# Tuning a nanobody against an alpha-glucosidase domain

A phenylalanine sits in one of the target's loops, with a tyrosine right beside it, and the starting nanobody gathers side chains from its framework and CDR2 around that ring. The target is an alpha-glucosidase C-terminal domain-containing protein from Eubacteriales, and the sequence here may be just one domain of it.

Target: MFLNKKLIELRKNEDVIAYGDYIQLLEDHPKVYAYERNYNGEKLLVINNFYGEECLVDLSKEIEGLENYNKSILISNYKDSTLDLLNLKLRPYESIVYKLEK

Starting nanobody (VHH, 120 residues): QVQLQESGGGLVQAGGSLRLSCAASGRTPSIISNAWFRQTPGKEREFVAAIYFIEQRLLYADSVKGRLTISRGNAKNTVSLQMNVLKPDDTAVYYCAASLSWSPAGDKYWGQGTQVTVSS

Predicted structure:
């Protein structure tokens, strides 16, 4: 296992990773697996397309007030993942960890 | 380049157990997750389980929850899939995969696969 020093630092520096509540999202989606972590007004959003075809998802029904968050990407397997969570087009096997803050 | 090698497949009776292992080699220190997939002839490759290293979260397909467990292996750079209470429907080629962070094309690296056959 090649643990990245940046991954270890992100884990240590993000309270929502250490303490956040877990809520599964998109429970009925056949190919996308997602969840959120919540701590002190901060949110971690993990979303995965586990299949080799594109999937379009709209997270506004899953996360109340989504447009009011400041959004950033903590890590992704693609170099250029989008911050548009209302019309999120997940490319083959795209896996993203977002940080959402108020 | 990351190279992945699976081991531990074989023939087992229904209700039995197997432990699959996936060893990663090569020096690409940007792996964000490892996952297991499985495939039967004529069907698309199906997600089974994943482990995320940023928070060590485990994800499972509904069809395997409670029976299969993904974990870090005992050896360095290994991931394991403990398979309990196996059913004939679990018969498949099992593939280990690794996802690298910040890849221009979202590259996913796959092992060669290991056959698991569950007889009734």
């Amino acid at each position: 296992m090649f643990l990245n020093k940046k991954l270890i630092e992100l884990r240590k520096n993000e309270d929502v990773i250490a303490y956040g509540d877990y809520i599964q999202l998109l429970e009925d989606h056949p190919k996308v697996y997602a969840y959120e972590r919540n701590y002190n007004g901060e949110k971690l959003l993990v979303i995965n397309n586990f299949y080799g075809e594109e999937c379009l998802v709209d997270l506004s029904k899953e996360i109340e007030g989504l447009e009011n968050y400041n959004k950033s990407i903590l890590i992704s397997n693609y170099k250029d993942s989008t911050l548009d969570l209302l019309n999120l087009k997940l490319r083959p096997y795209e896996s993203i960890v977002y940080k959402l803050e108020k | 380049q990351v190279q992945l090698q699976e081991s531990g497949g074989g023939l087992v009776q229904a209700g039995g157990s197997l432990r699959l292992s996936c060893a990663a080699s090569g020096r690409t220190p940007s792996i964000i997750s490892n996952a297991w997939f499985r495939q039967t002839p004529g069907k698309e490759r199906e997600f089974v389980a994943a482990i995320y290293f940023i928070e060590q979260r485990l994800l499972y397909a509904d069809s395997v929850k409670g029976r299969l467990t993904i974990s870090r292996g005992n050896a360095k750079n290994t991931v394991s899939l403990q398979m309990n209470v196996l059913k004939p429907d679990d018969t498949a080629v099992y593939y280990c995969a690794a996802s690298l962070s910040w890849s221009p094309a979202g590259d996913k690296y796959w092992g060669q696969g290991t056959q698991v056959t569950v007889s009734s």

Numbering runs sequentially along each chain rather than by an antibody scheme. All structures are computed, and changes in binding reflect how a structure prediction model rates each variant's interface, with nothing measured.

That phenylalanine is the target's F50, met by the binder's F37, F47, A50 and L59. Nearby, CDR2 reaches across the target's strands to a helical patch, CDR3 runs along target residues I73 to K79, and CDR1 lies near the target's N-terminus. In each round, a script mutates the best design so far.

Round 1. W102F and G106F, both in CDR3, together rank far worse than the start. The binder's W102 lies against the target's I73, L74, I75, S76 and K79 and makes a backbone hydrogen bond with S76, while G106 only grazes N77 and Y78. The variant has no reliable pose. A smaller ring at 102 may cover too little surface, or a ring at 106 may crowd the loop.

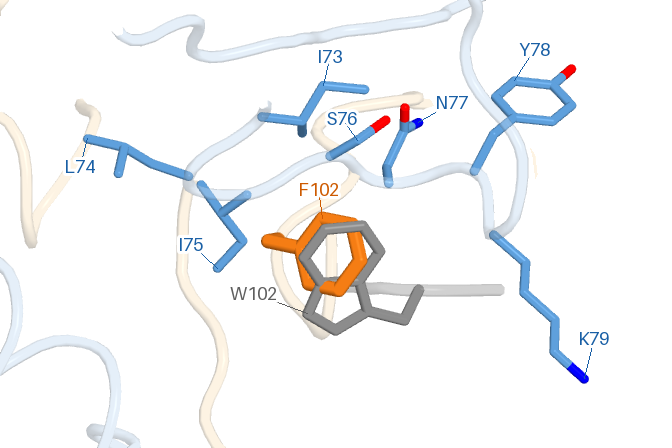
W102F, overlaid on the earlier pose beside target residues I73 to K79, with the old side chain gray, the new one orange and the target blue. Only one of the repeated predictions is pictured each time, with dashes for its possible hydrogen bonds; a bond that most other predictions lack is treated as absent in the text.

Round 2. I54T in CDR2 and S103G in CDR3 are strongly disfavored by the calculation. The binder's I54 nestles among the target's helical L7, L10 and I17, and S103 pairs its backbone with the target's N77 and K79. The model cannot place the variant with confidence. Threonine brings a hydroxyl into a greasy patch and glycine loosens a paired backbone, so either could be responsible.

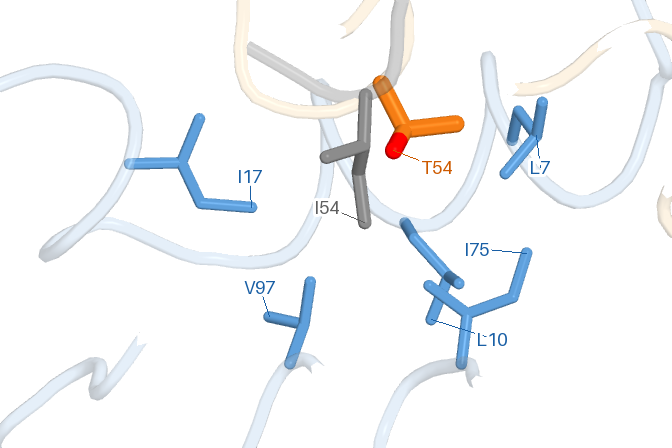
I54T, overlaid on the earlier pose, with target residues L7, L10, I17, I75 and V97.

Round 3. With S30R in CDR1, predicted affinity is far lower. The original serine just brushes the target's F2 and N4, yet the arginine variant has no dependable pose. A long, charged side chain may not fit beside the target's N-terminus, though such slight contacts do not explain so large a drop.

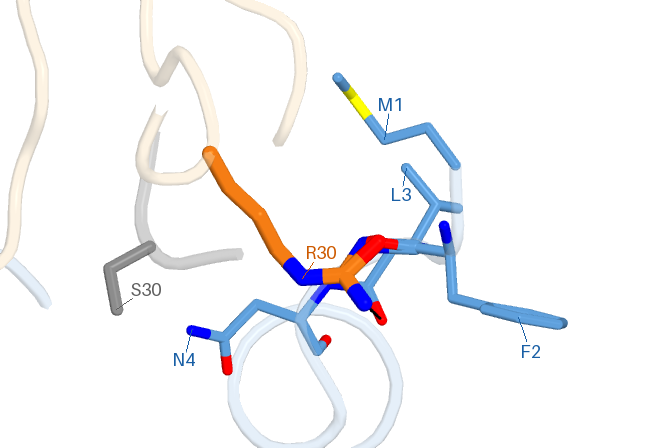
S30R beside target residues M1, F2, L3 and N4.

Round 4. The CDR2 pair Y52E and F53L ranks far worse. The binder's Y52 rests on the target's V46 and N48 and hydrogen bonds to N48 and S95. F53 touches the target's M1, with its backbone bonded to R11. No convincing complex emerges. Two aromatic rings go at once, and placing a charge against a valine is probably costly, but the effects cannot be separated.

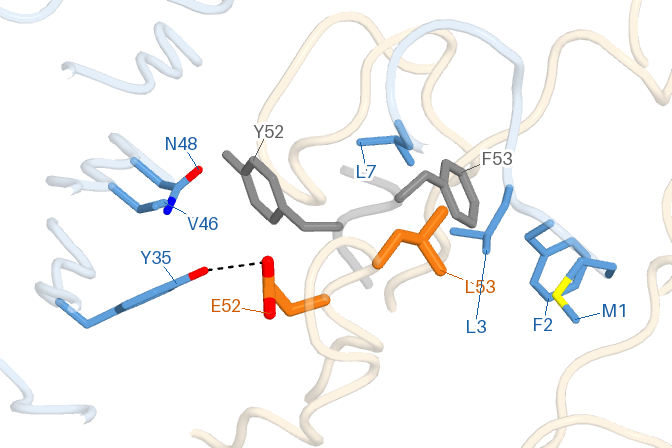
Y52E and F53L among target residues M1, F2, L7, Y35, V46 and N48.

Round 5. S101A and G106R, both in CDR3, lower the predicted affinity. Alanine keeps the serine's contact with the target's I75, and R106 gains a backbone hydrogen bond to the target's Y78. Farther away, the binder picks up packing on F2 and R11, but loses P29's bond to N4, E44's salt bridge with K31 and Y52's contact with V46. Those losses may outweigh the gains.

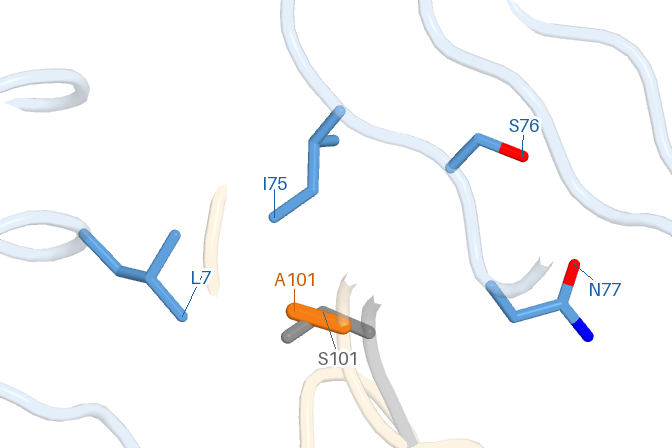
S101A with target residues L7, I75, S76 and N77.

Round 6. The calculation heavily disfavors P29G in CDR1 combined with W102Y in CDR3, and it settles on no trustworthy pose. The binder's P29 offers a backbone hydrogen bond to the target's N4. Glycine could make that bond too, but it gives up proline's rigidity. Tyrosine, meanwhile, is narrower than tryptophan and may cover the target's I73 to S76 stretch less well.

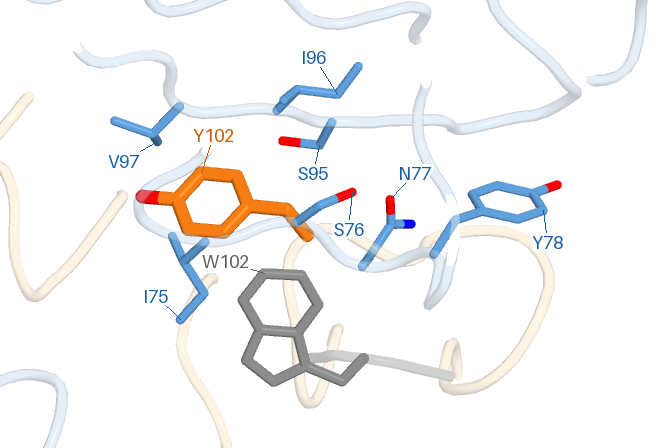
W102Y, overlaid on the earlier pose, with target residues I75 to Y78 and S95 to V97.

Round 7. I54T and W102F, now paired with each other, rank far worse. The binder trims its hydrophobic contact with both the target's helical patch and the strand around I75, and no pose is well supported. Each mutation has now appeared in two disfavored pairs, which casts suspicion on both without isolating either.

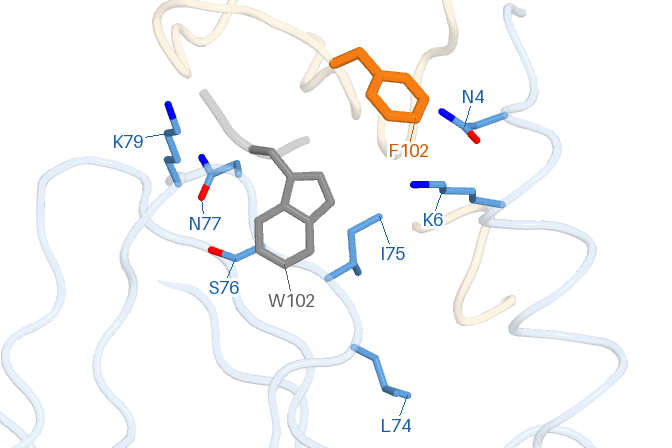
W102F, overlaid on the earlier pose, near target residues L74, I75, S76, N77 and K79.

Round 8. P29D in CDR1 and S103T in CDR3 rank better. D29 keeps the backbone bond to the target's N4, so proline is not required there. T103 preserves the pairing with the target's N77 and K79 and adds a hydrogen bond to the backbone of N77. The binder's A105 also gains a backbone bond to Y78, while the binder's own N77 loses one to F2. Threonine suits extended backbones and may steady this stretch, although the credit belongs to the pair. Both mutations are carried forward.

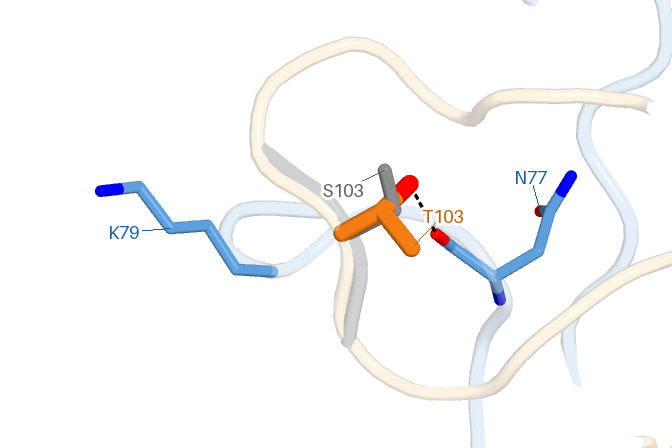
S103T beside target residues N77 and K79.

Round 9. Predicted affinity falls sharply with F53G in CDR2. In the best design so far, the binder's F53 leans on the target's F2, and with glycine the model finds no secure placement. Removing the ring costs an aromatic contact and makes the loop more flexible right next to I54, and either could matter.

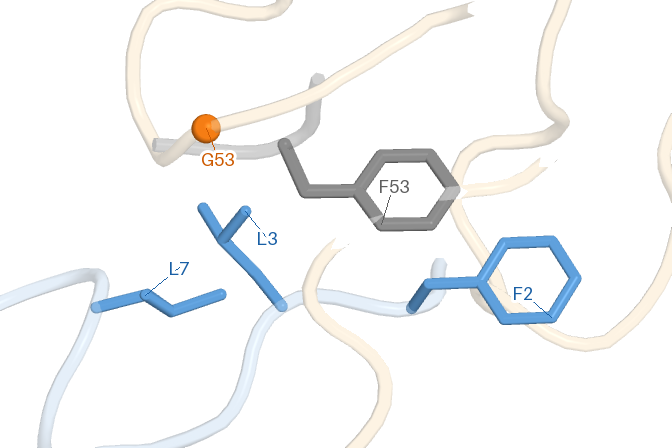
F53G, overlaid on the earlier pose, with target residues F2, L3 and L7.

Round 10. I32L in CDR1 ranks far worse. The binder's isoleucine sits against the target's I75 and N77, and the leucine variant yields no credible pose. The two side chains are equally large and differ in where they branch. Shape may therefore matter in this particular design, but the contacts offer no firm explanation.

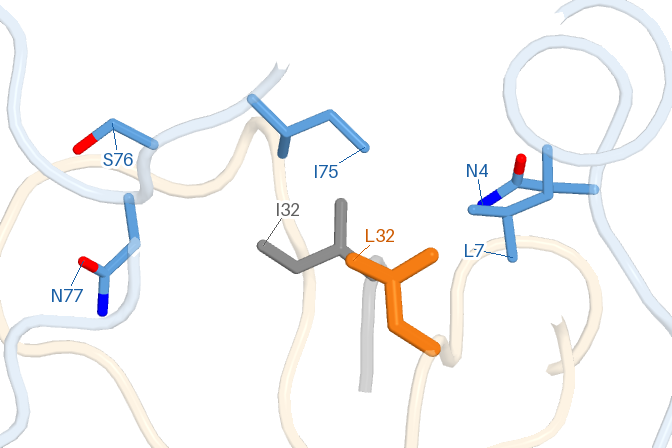
I32L among target residues N4, L7, I75, S76 and N77.

Round 11. R57I in CDR2 is strongly disfavored. The binder's R57 lies on the target's Y22 and Y35, close to the like charge of R37. Isoleucine removes that apparent repulsion and still touches both tyrosines, but the pose shifts. The binder's W102 gains the target's V97, while D29 loses its bond to N4 and I32 leaves I75 and N77. Arginine's long chain and flat, charged tip may suit these rings well enough to offset the nearby charge.

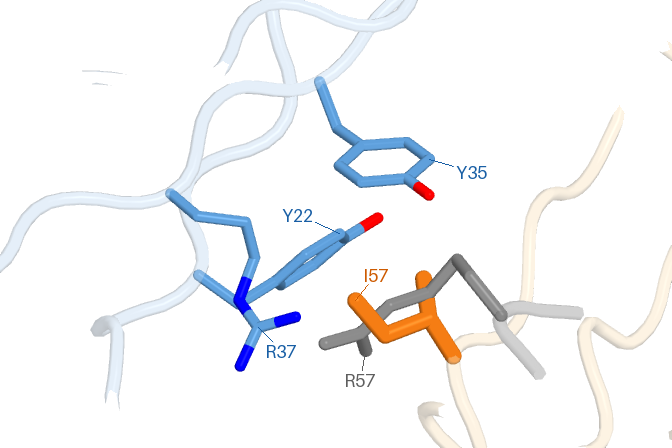
R57I with target residues Y22, Y35 and R37.

Round 12. G106Y in CDR3 gives a much lower predicted affinity. Where glycine skimmed the target's N77 and Y78, tyrosine reaches F50. That new contact comes with losses: the binder's Y52 no longer packs against or bonds to the target's N48, and T103 loses its added bond to the target's N77. As a lone mutation, it suggests that a side chain here disturbs the neighboring fit.

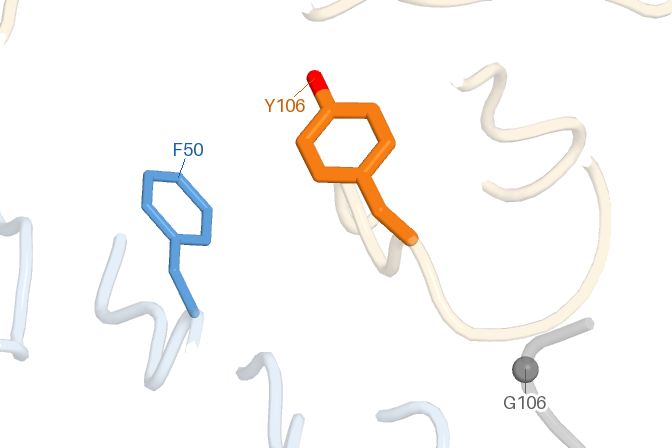
G106Y beside the target's F50, with the old binder overlaid on the new pose.

Round 13. E55D in CDR2 is favored by the calculation. Like the glutamate, the binder's D55 packs on and hydrogen bonds to the target's Y35 and forms a salt bridge with R37. Elsewhere, the binder's Y52 gains contact with V97, and its E44 comes near the target's like-charged E53. A shorter acid may make the same interactions with less flexibility to give up. D55 joins the best design so far.

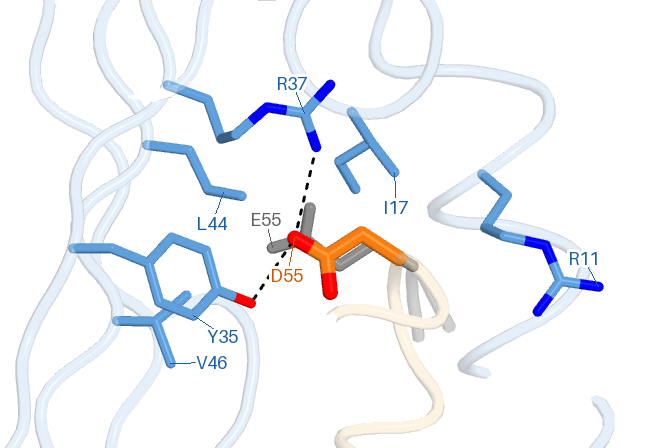
E55D with target residues R11, I17, Y35, R37, L44 and V46.

Round 14. Y52D in CDR2 with G106S in CDR3 ranks worse. The binder's Y52 had covered the target's V46 and V97 and bonded to S95, whereas aspartate only hydrogen bonds to Y35. S106 makes no lasting contact. The binder's I54 trades L10 and I17 for I75, I32 gains L7, and W102 loses L74. As in round 4, an acid seems a poor substitute for a ring over valines, though the serine may contribute.

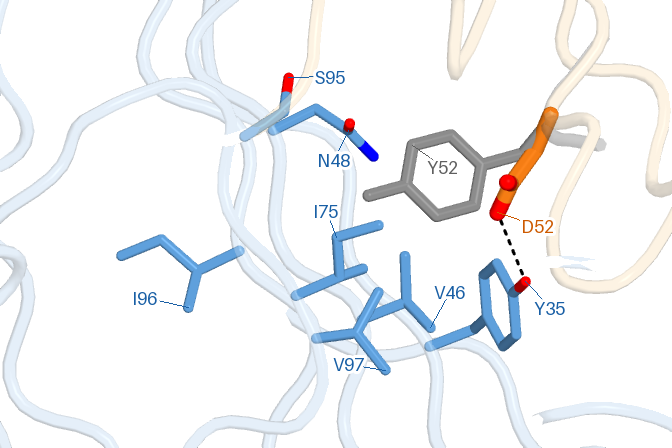
Y52D with target residues Y35, V46, N48, I75, S95 and V97.

Round 15. A105D and D107L in CDR3 leave predicted affinity about the same. The binder's residue 105 bonds to the target's Y78 through its backbone, which aspartate does as well as alanine, and neither residue at 107 holds a steady contact. G106 gains a backbone bond to the target's N77, while small contacts with V97 and L10 lapse. These two side chains appear to matter little, and the pair is not kept.

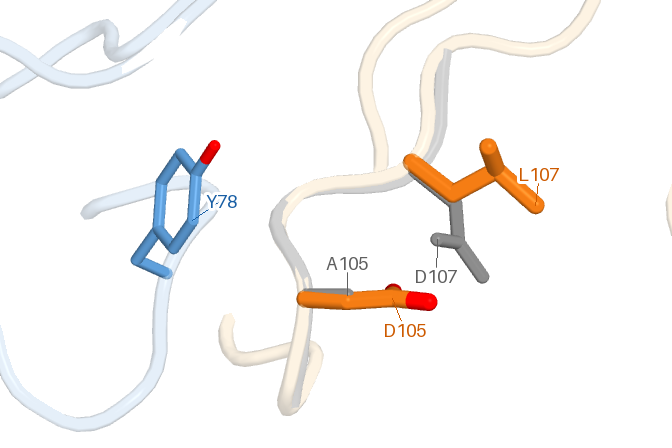
A105D and D107L near the target's Y78.

Round 16. S101A and K108W in CDR3 rank about level with the best design so far. A101 now only skims the target's I75, S76 and N77. Lysine at 108 touched the target's Y93, and tryptophan keeps that contact, bonds to its backbone and reaches F50. The changes elsewhere match those of round 15. More contact at 108 brings no net gain, perhaps because it is offset at 101, and neither mutation is retained.

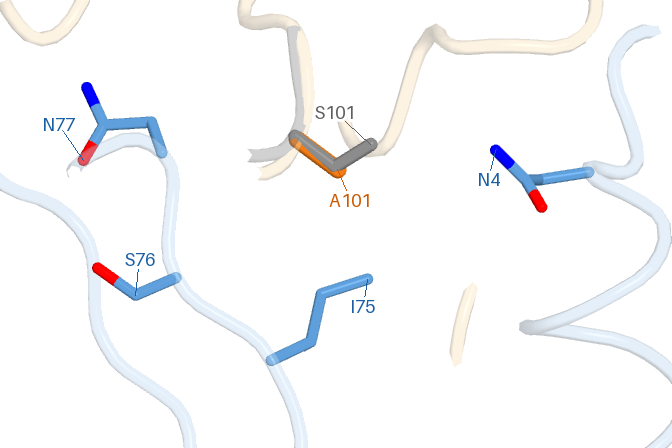
S101A with target residues N4, I75, S76 and N77.

Round 17. The calculation strongly disfavors R57Y in CDR2. Tyrosine still lies against the target's Y22 and Y35 and removes the positive charge near R37, but the binder's I32 loses the target's N77 and its F37 loses Y93. With round 11, this suggests that simply touching the two tyrosines is not enough. Arginine's reach or charge may help seat the whole binder.

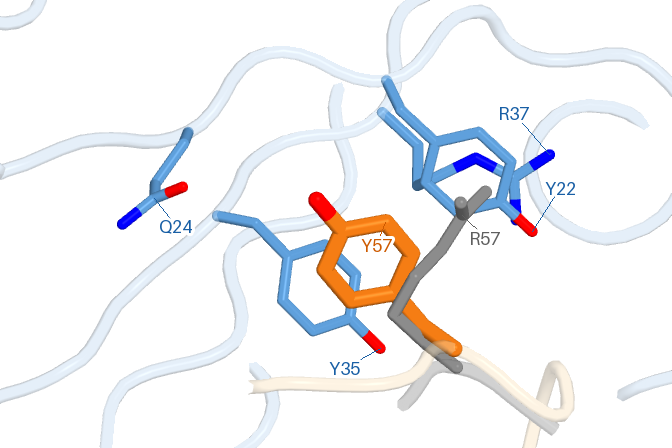
R57Y with target residues Y22, Q24, Y35 and R37.

Round 18. Predicted affinity is higher with S99I and K108P in CDR3. Serine barely reached the target's N77, and isoleucine packs against it, while proline keeps lysine's contact with Y93. The binder's I32 moves from the target's N77 to L7, and G106 gains a backbone bond to that same N77. Isoleucine may fill spare room and proline may stiffen the loop, but neither is tested alone. Both are carried forward.

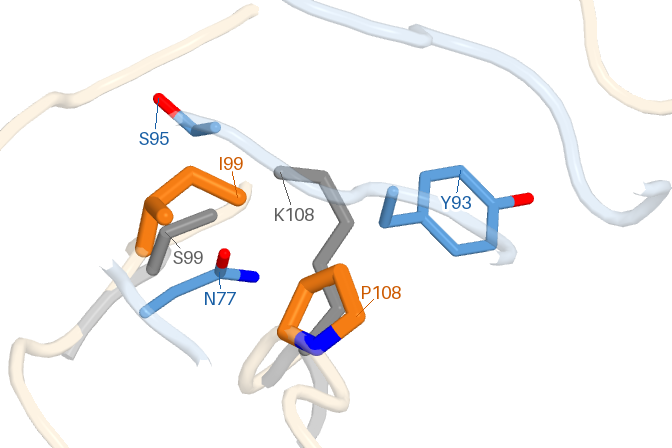
S99I and K108P with target residues N77, Y93 and S95.

Round 19. I32L and N34V in CDR1 leave the ranking essentially unchanged. L32 keeps the isoleucine's contacts with the target's L7 and I75 and adds S76 and N77, while V34 largely gives up the asparagine's contact with F2. The contrast with round 10 suggests that leucine's effect depends on its surroundings, whether V34 or the mutations kept since then. The pair is not adopted.

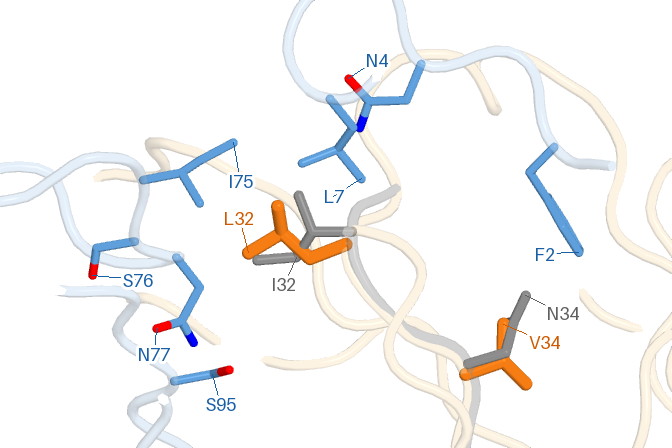
I32L and N34V with target residues F2, N4, L7, I75, S76 and N77.

The best design overall comes from round 18. It carries P29D, E55D, S99I, S103T and K108P, ranks far better than the start, and has a confidently predicted interface.

Final nanobody: QVQLQESGGGLVQAGGSLRLSCAASGRTDSIISNAWFRQTPGKEREFVAAIYFIDQRLLYADSVKGRLTISRGNAKNTVSLQMNVLKPDDTAVYYCAAILSWTPAGDPYWGQGTQVTVSS

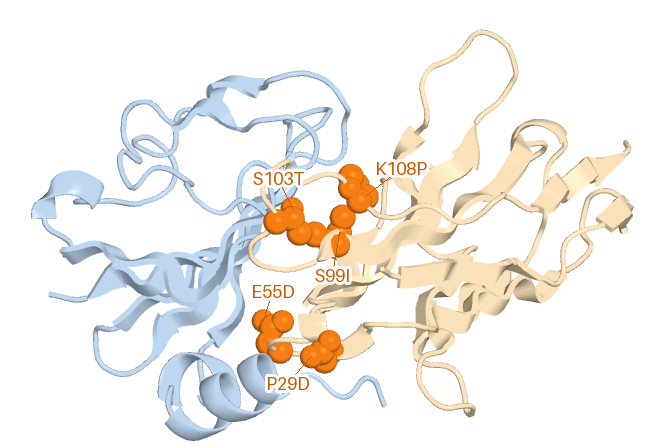
The final complex, with the target pale blue, the binder pale orange and the side chains that differ from the start shown as orange spheres.

So what does this target want? The predictions favor hydrophobic cover in several places: the binder's W102 along the target's I73 to K79, I54 against L7, L10 and I17, Y52 over V46, and F53 on F2. The case for F53 rests on a single mutation, while the other three were only changed in pairs. The binder's F37, F47, L59 and W110 cover the target's F50 and Y93 region, but go untested.

Around the target's Y35 and R37, the predictions favor a short acid at binder position 55 and arginine at 57. Along the target's N77 to K79, they favor a CDR3 that keeps its backbone hydrogen bonds, with T103 and G106, flanked by I99 and P108. The binder's D29 keeps a backbone bond to N4, positions 105 and 107 look tolerant, and isoleucine is the safer choice at 32.

The calculation disfavors arginine at binder position 30, glycine at 53, and isoleucine or tyrosine at 57. Every variant with a side chain at 106, an acid at 52, threonine at 54 or a smaller ring at 102 also ranks worse. What the predictions favor here are modest changes that preserve the existing packing and backbone pairing.